Mutating a minibinder against a MarR-type protein

The target, an HTH marR-type domain-containing protein from Actinomycetota: MLSEEFSKEMWDCWRDVSVAYGTFAKKMGVDTSELYVVDALWDEPEGLSQRSICEVCDMGKQTISAICKRLAARDVVVAHAGQADKRERIMALTDEGREQWRLPVESMRELEMKAAGAIGVEEGELFIRVIKQYAKTFQEEVQR

The starting design, a 64-residue minibinder: SPLASLLAGLFRRFWRLDARVDRIDERYEDGEISEDEAEELYQQAFLNAARAMEAQIDAYENRR

Folding the sequences together gives this model.
Amino acid sequence: MLSEEFSKEMWDCWRDVSVAYGTFAKKMGVDTSELYVVDALWDEPEGLSQRSICEVCDMGKQTISAICKRLAARDVVVAHAGQADKRERIMALTDEGREQWRLPVESMRELEMKAAGAIGVEEGELFIRVIKQYAKTFQEEVQR
Amino acid sequence: SPLASLLAGLFRRFWRLDARVDRIDERYEDGEISEDEAEELYQQAFLNAARAMEAQIDAYENRR
């Protein structure tokens, strides 16, 4: 049985996670949205279309276009034509971009693994069950 | 570990959802969208996040 107090505590915890990412980005001197876009491209040596970046980052087309323009102006990304569809603009990290962003991206990933790794197996499995139950119930109720 | 990787991905999902909500807030404050439009976008953002988390968990469970 959940109360209004429990619901408020859940939102506060969720916000604390976002604050932690913001604190990390500030410490690194980087913009959070740029960090997420650069991280999305990190393991993509051939790059991603702007459409794919929108989907991965859950950001609108205008926002992604603006971020990509700023990153390109700083030689972090470059656009090239897609192999399958030459009209498609594919954004890829440059060697300079990888050097500029190595510390922020690798540090973020390391911190994420450390924080997640500190969670015990029993607690982690319980969290997964709770999320699965919430998502299932939400989806079922939306469809009624 | 595979579990730690899953958990890290799920917590990163919370960060992304909060950023999406902040963007909807900004559009409402700018007058770009109505209150009703903002509420629909919030609902869609939460639903998409829930489905994405479920897919991440399913992929982890089926990795064997």

The site is mostly helical. The binder's first helix lies against target residues including W14, Y21, Y36, E112 and F127, while its second reaches target W11, I128 and K132. All structures here, and whether each change strengthens or weakens binding, are computed predictions with no measurement behind them.

Each mutant is compared with the parent, the best design so far. Mutations are always in the binder, and the residues they contact are the target's.

Q: What does R20→H/E61→D do? R20 grazes the target's D58–G60 loop, and E61 packs against K132 and forms a salt bridge with it.

A: Predicted affinity is about the same, and the parent stays. H20 rests against D58, and D61 keeps the salt bridge, which suggests that either acid can reach target K132.

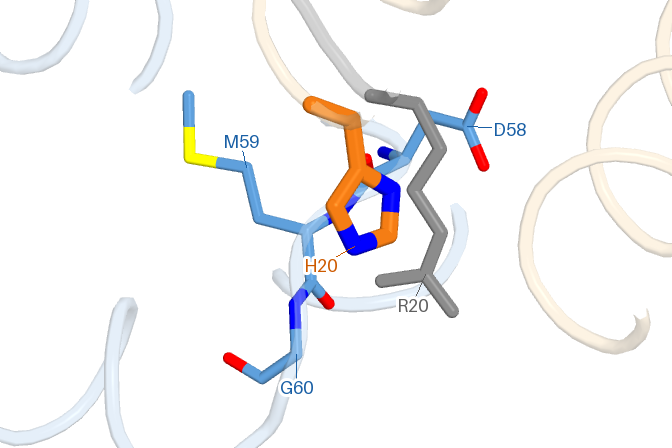
R20→H, with the old side chain gray, the new one orange, and target D58, M59 and G60 blue. Only one of the repeated predictions is pictured each time, with dashes for its possible hydrogen bonds; some don't hold up in repeat predictions, and the text doesn't count them.

Q: What about S5→T/D22→Y/Q43→V? S5 sits against target M113, while D22 and Q43 only brush R15 and V142, respectively.

A: Predicted binding hardly changes, so none is kept. T5 just reaches M113, and Y22 and V43 find no lasting partner.

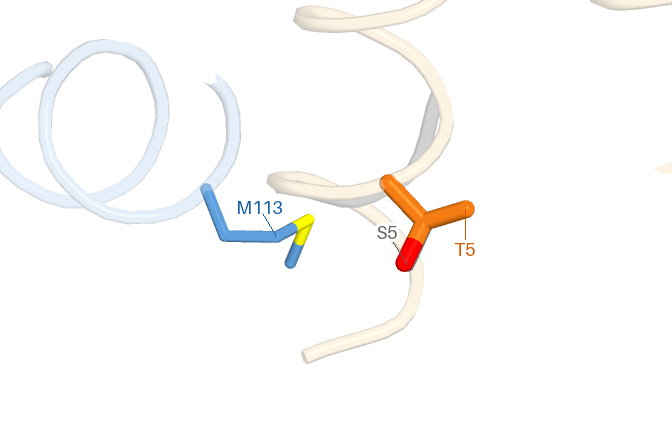
S5→T beside target M113.

Q: How does A4→V/D18→F fare? In helix 1, A4 touches target A116, while D18 pairs with R15 and hydrogen-bonds to S18.

A: Predicted affinity rises, and this mutant becomes the parent. V4 spreads across M113, A116 and G117, and F18 lies against target W11 and W14. Burying more nonpolar surface probably outweighs the lost polar bonds, though neither mutation can be credited alone.

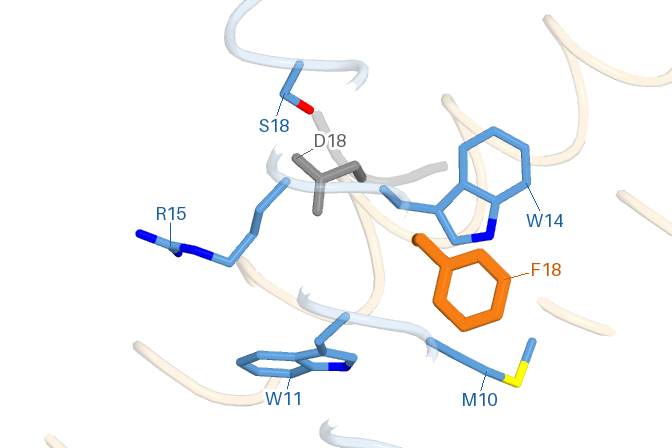
D18→F among target W11, W14, R15 and S18.

Q: What follows from L3→Q/R16→Y? L3 lies against target V121 and E125; R16 touches Y36 and hydrogen-bonds to the C57 backbone.

A: Predicted binding is weaker, and the parent stands. Q3 hydrogen-bonds to E125 and the V121 backbone, and Y16 meets Y36 and C57. Binder W15, however, loses its contacts with target W14, V17 and S18, so the cost may lie in a disturbed neighbour.

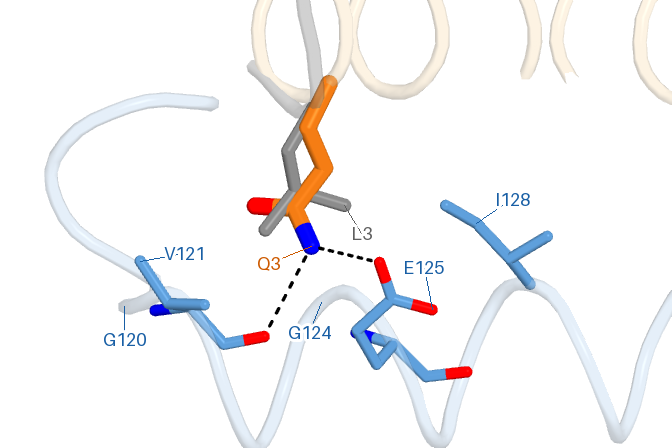
L3→Q near target V121, G124 and E125.

Q: And L17→Q/L47→M? L17 skims target D58, and L47, in helix 2, rests on Q139.

A: Predicted affinity falls, and the pair is dropped. The mutant cannot be placed reliably on the target, so no contacts are available to explain why.

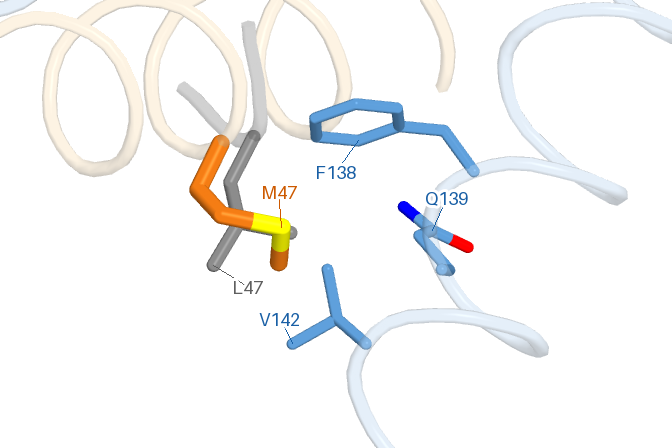
L47→M beside target F138, Q139 and V142.

Q: What happens with A8→G/W15→R/R16→I? A8 touches target E112, W15 nestles among W14, V17, S18, Y21 and Y36, and R16 contacts Y36 and C57.

A: Predicted binding is far weaker, with no dependable bound arrangement, and the parent is retained. Putting a charge where a broad ring met aromatic residues is a plausible cause, but glycine may also loosen the helix, and isoleucine's side chain cannot hydrogen-bond.

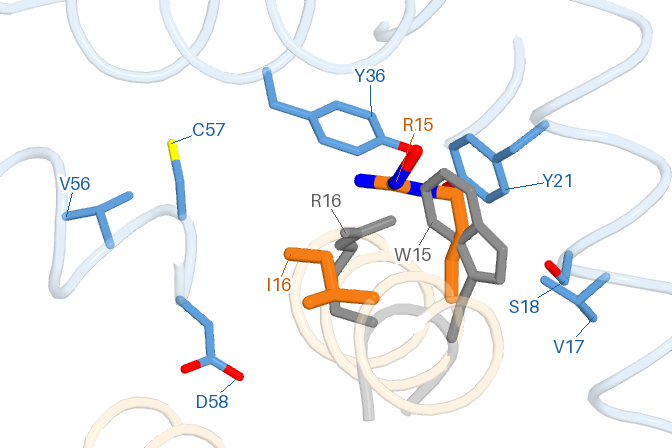
W15→R/R16→I with target S18, Y21, Y36 and C57.

Q: What comes of R20→G/F46→L/M53→S? In this parent, R20 forms a salt bridge with target D58, F46 leans on F138, and M53 grazes I131.

A: Predicted affinity falls sharply, and the mutant is discarded. Its position on the target is uncertain. All three side chains shrink, which could weaken both the interface and the binder's own fold.

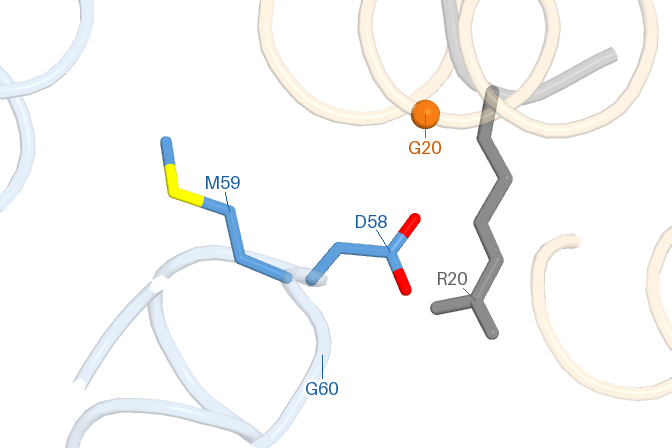
R20→G beside target D58, M59 and G60.

Q: How about L3→Q/Q43→V/E54→L? L3 touches target V121 and E125, Q43 has no regular partner, and E54 just reaches Q139.

A: Predicted binding is stronger, and all three pass into the new parent. Q3 hydrogen-bonds to the V121 backbone, V43 meets V142, and L54 lies across K132, A135 and K136. Leucine plausibly suits that alanine and the lysines' hydrocarbon stems. Q3 and V43 each appear in an earlier mutant that gains nothing, which points toward L54 without isolating it.

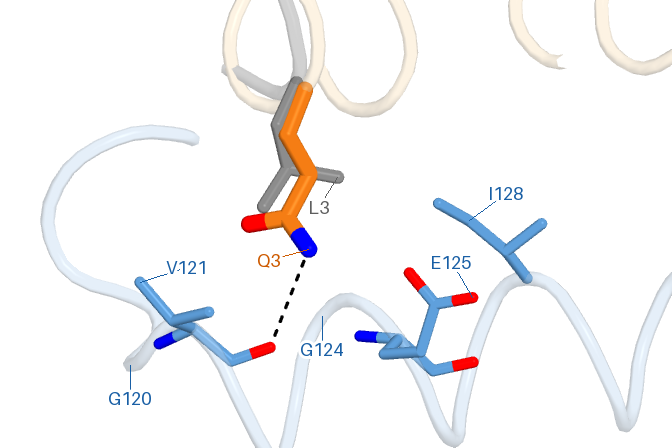
L3→Q with target V121, G124 and E125.

Q: What does Q3→K/F46→L do? Q3 contacts the target's V121 backbone and G124, and F46 rests against F138.

A: Predicted affinity falls, leaving the parent in place. K3 trades those contacts for a salt bridge with E125, L46 touches target W11 and F138, and binder A50 loses target Q139. The charge pair apparently does not repay the other changes.

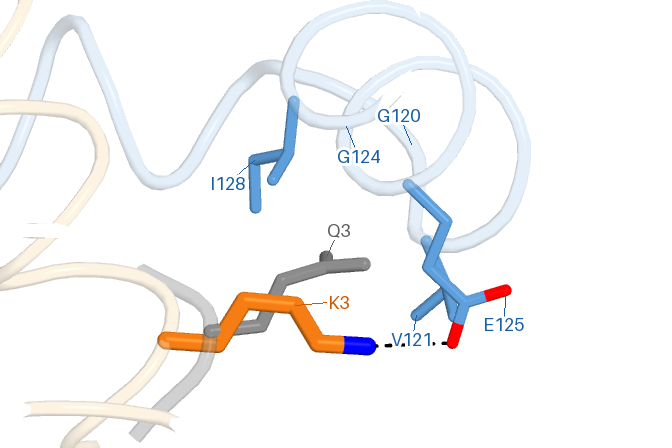
Q3→K near target V121, G124 and E125.

Q: What is the effect of F18→H/R51→P? F18 lies against target W11 and W14, while R51 brushes Q139.

A: The mutant's predicted binding is weaker, and it is set aside. H18 keeps only W14, and binder L47 loses target F138 and Q139. Histidine offers less nonpolar surface, and proline may distort helix 2 a turn from L47.

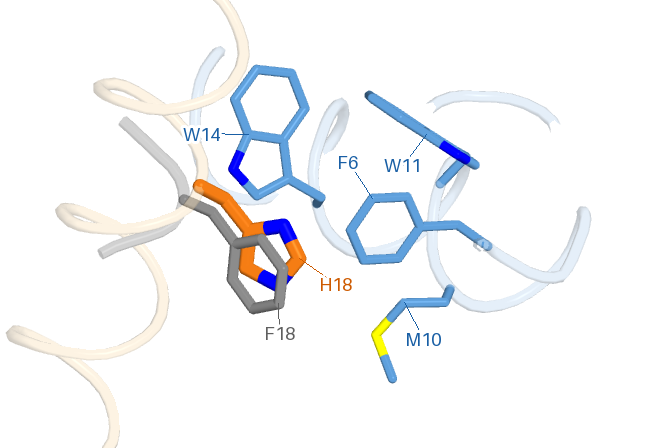
F18→H beside target M10, W11 and W14.

Q: And A8→Q/E61→A? A8 sits against target E112, and E61 pairs with K132.

A: Predicted affinity falls, so neither is kept. Q8 hydrogen-bonds to E112 and reaches M113, but A61 makes no lasting contact. Losing the salt bridge, which aspartate preserves, may be the cost, although crowding at position 8 is also possible.

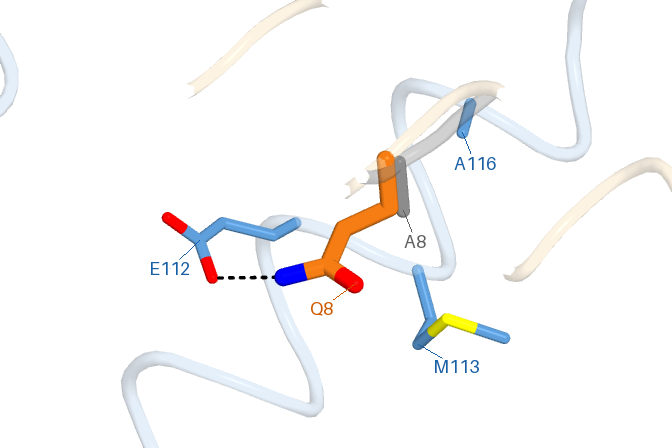
A8→Q among target E112, M113 and A116.

Q: How does L10→R/F18→L fare? L10 touches target F127, and F18 contacts W11 and W14.

A: Predicted binding is much weaker, and the parent stays. No trustworthy complex emerges. Arginine probably suits the nonpolar surface at F127 poorly, and leucine may cover the tryptophans less well than a ring does.

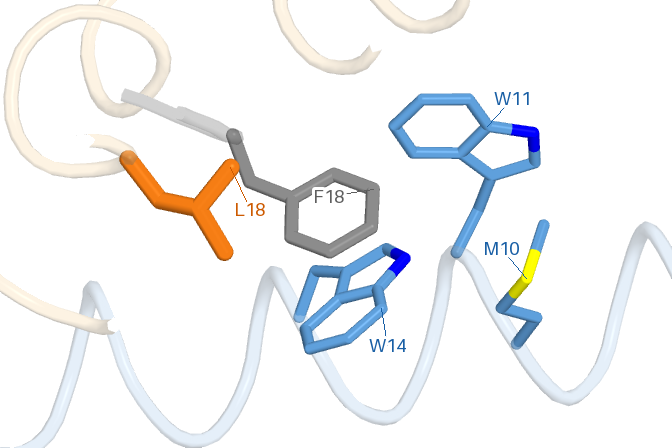
F18→L with target M10, W11 and W14.

Q: What happens with R16→Y/M53→W? R16 contacts target Y36 and the C57 backbone, and M53 rests on I131.

A: Predicted affinity rises, making this the parent. Y16 spans Y36, C57 and D58, W53 reaches Y134 as well as I131, and binder W15 gains a hydrogen bond to target Y36. The rings probably fill the interface more fully. Since Y16 also occurs in a losing mutant with Q3, the gain may depend on W53 or on other changes in the parent.

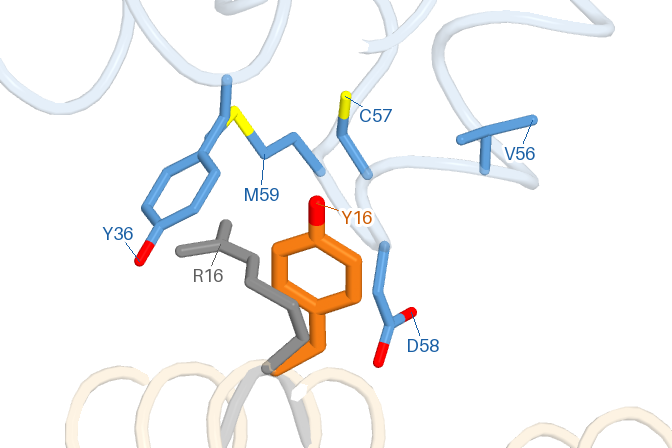
R16→Y beside target Y36, C57 and D58.

Q: What follows from R12→F/R20→L? R12 lies along target Y36 and M108 and forms salt bridges with D39 and E112; R20 pairs with D58.

A: Predicted binding is weaker, so both arginines stay. F12 still touches Y36 and L20 touches D58, but the salt bridges vanish, as does binder W15's hydrogen bond to Y36. These acidic parts of the target seem to prefer positive partners.

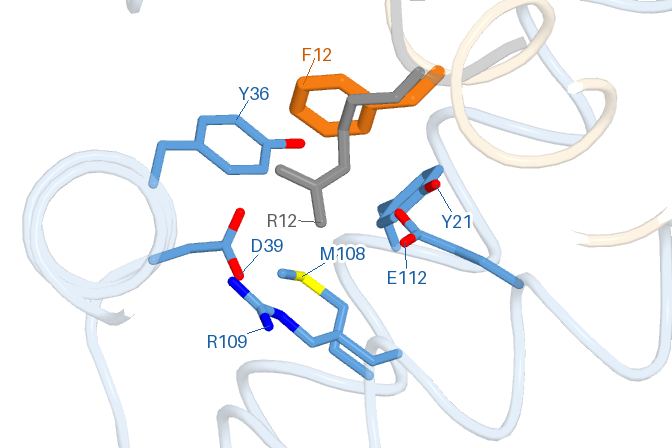
R12→F among target Y36, D39, M108 and E112.

Q: What about L6→E/R12→A? L6 rests against target I128, and R12 links D39 and E112.

A: Predicted affinity falls steeply, no reliable placement is found, and the parent is unchanged. Alanine gives up both arginine's reach and its charge, while glutamate brings a charge to a nonpolar contact. Either could contribute.

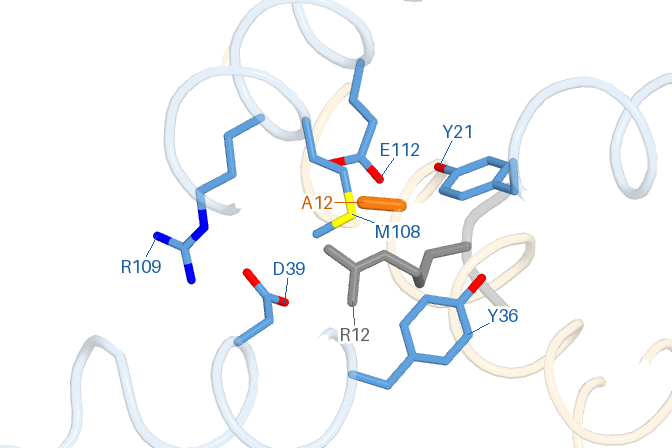
R12→A with target Y36, D39 and E112.

Q: What comes of F11→W/Y16→R/W53→S? F11 touches target I119 and F127, Y16 spans Y36, C57 and D58, and W53 covers I131 and Y134.

A: Predicted binding is far weaker, and the mutant is dropped. Its bound geometry is too uncertain to read. Arginine at 16 is tolerated in earlier parents, so excess bulk at 11 or lost packing at 53 seems the likelier cause.

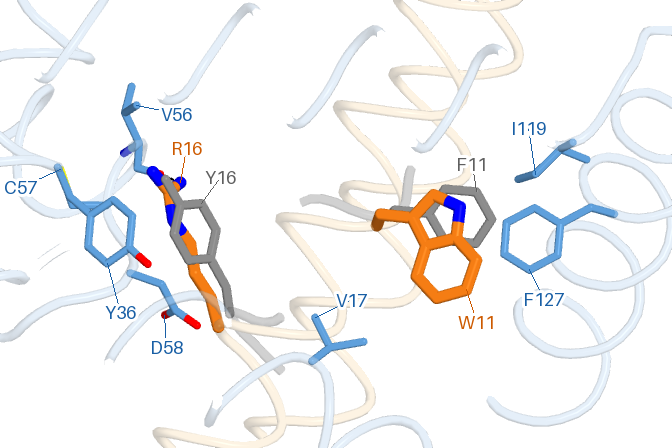
F11→W/Y16→R with target Y36, C57, I119 and F127.

Q: What does F11→S/A50→M do? F11 sits against target I119 and F127, and A50 against A135.

A: There is a large fall in predicted affinity, and the parent stands. S11 hydrogen-bonds to target Y21, and M50 reaches Y134, A135 and F138, but binder L7 and L10 lose target G124 and F127, respectively. Serine may leave a hydrophobic hollow unfilled, or methionine may push the surfaces apart.

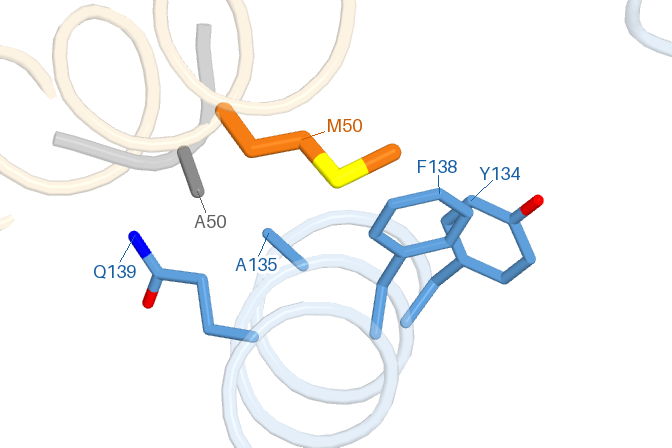
A50→M beside target Y134, A135 and F138.

The best design overall carries L3→Q/A4→V/R16→Y/D18→F/Q43→V/M53→W/E54→L, and its predicted binding is far stronger than that of the starting design.

Its sequence: SPQVSLLAGLFRRFWYLFARVDRIDERYEDGEISEDEAEELYVQAFLNAARAWLAQIDAYENRR

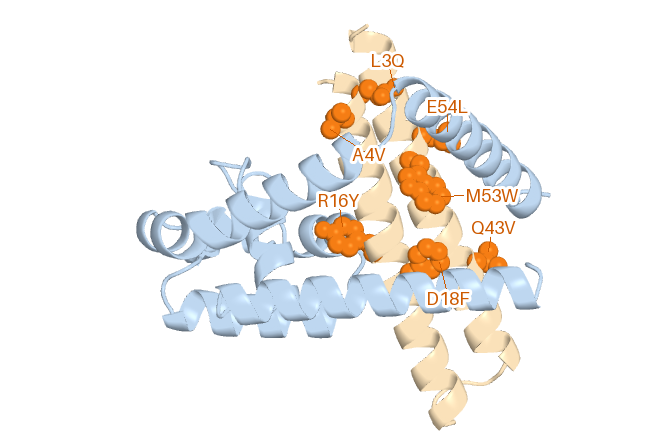
The final complex, with the target pale blue, the binder pale orange and side chains that differ from the start as orange spheres.

Against this target, the predictions favor a nonpolar, aromatic face on binder helix 1: V4 against target M113 and A116, leucines at 6, 7 and 10 around F127 and I128, F11 against I119 and F127, W15 and Y16 around Y36, and F18 against M10 and W14. On helix 2, they favor hydrophobic side chains at 43, 46, 47, 53, 54 and 57, with a small alanine at 50, along the target's I128–V142 stretch.

They also favor matched polar partners: binder R12 for target D39 and E112, R20 for D58, an acid at 61 for K132, and Q3 for the V121 backbone. Because mutations come in groups, each single preference is an inference. On that footing, the predictions advise against putting charges at 6, 10 or 15, removing the salt bridges at 12, 20 and 61, greatly resizing F11, shrinking 53 to serine, or placing glycine or proline within the helices.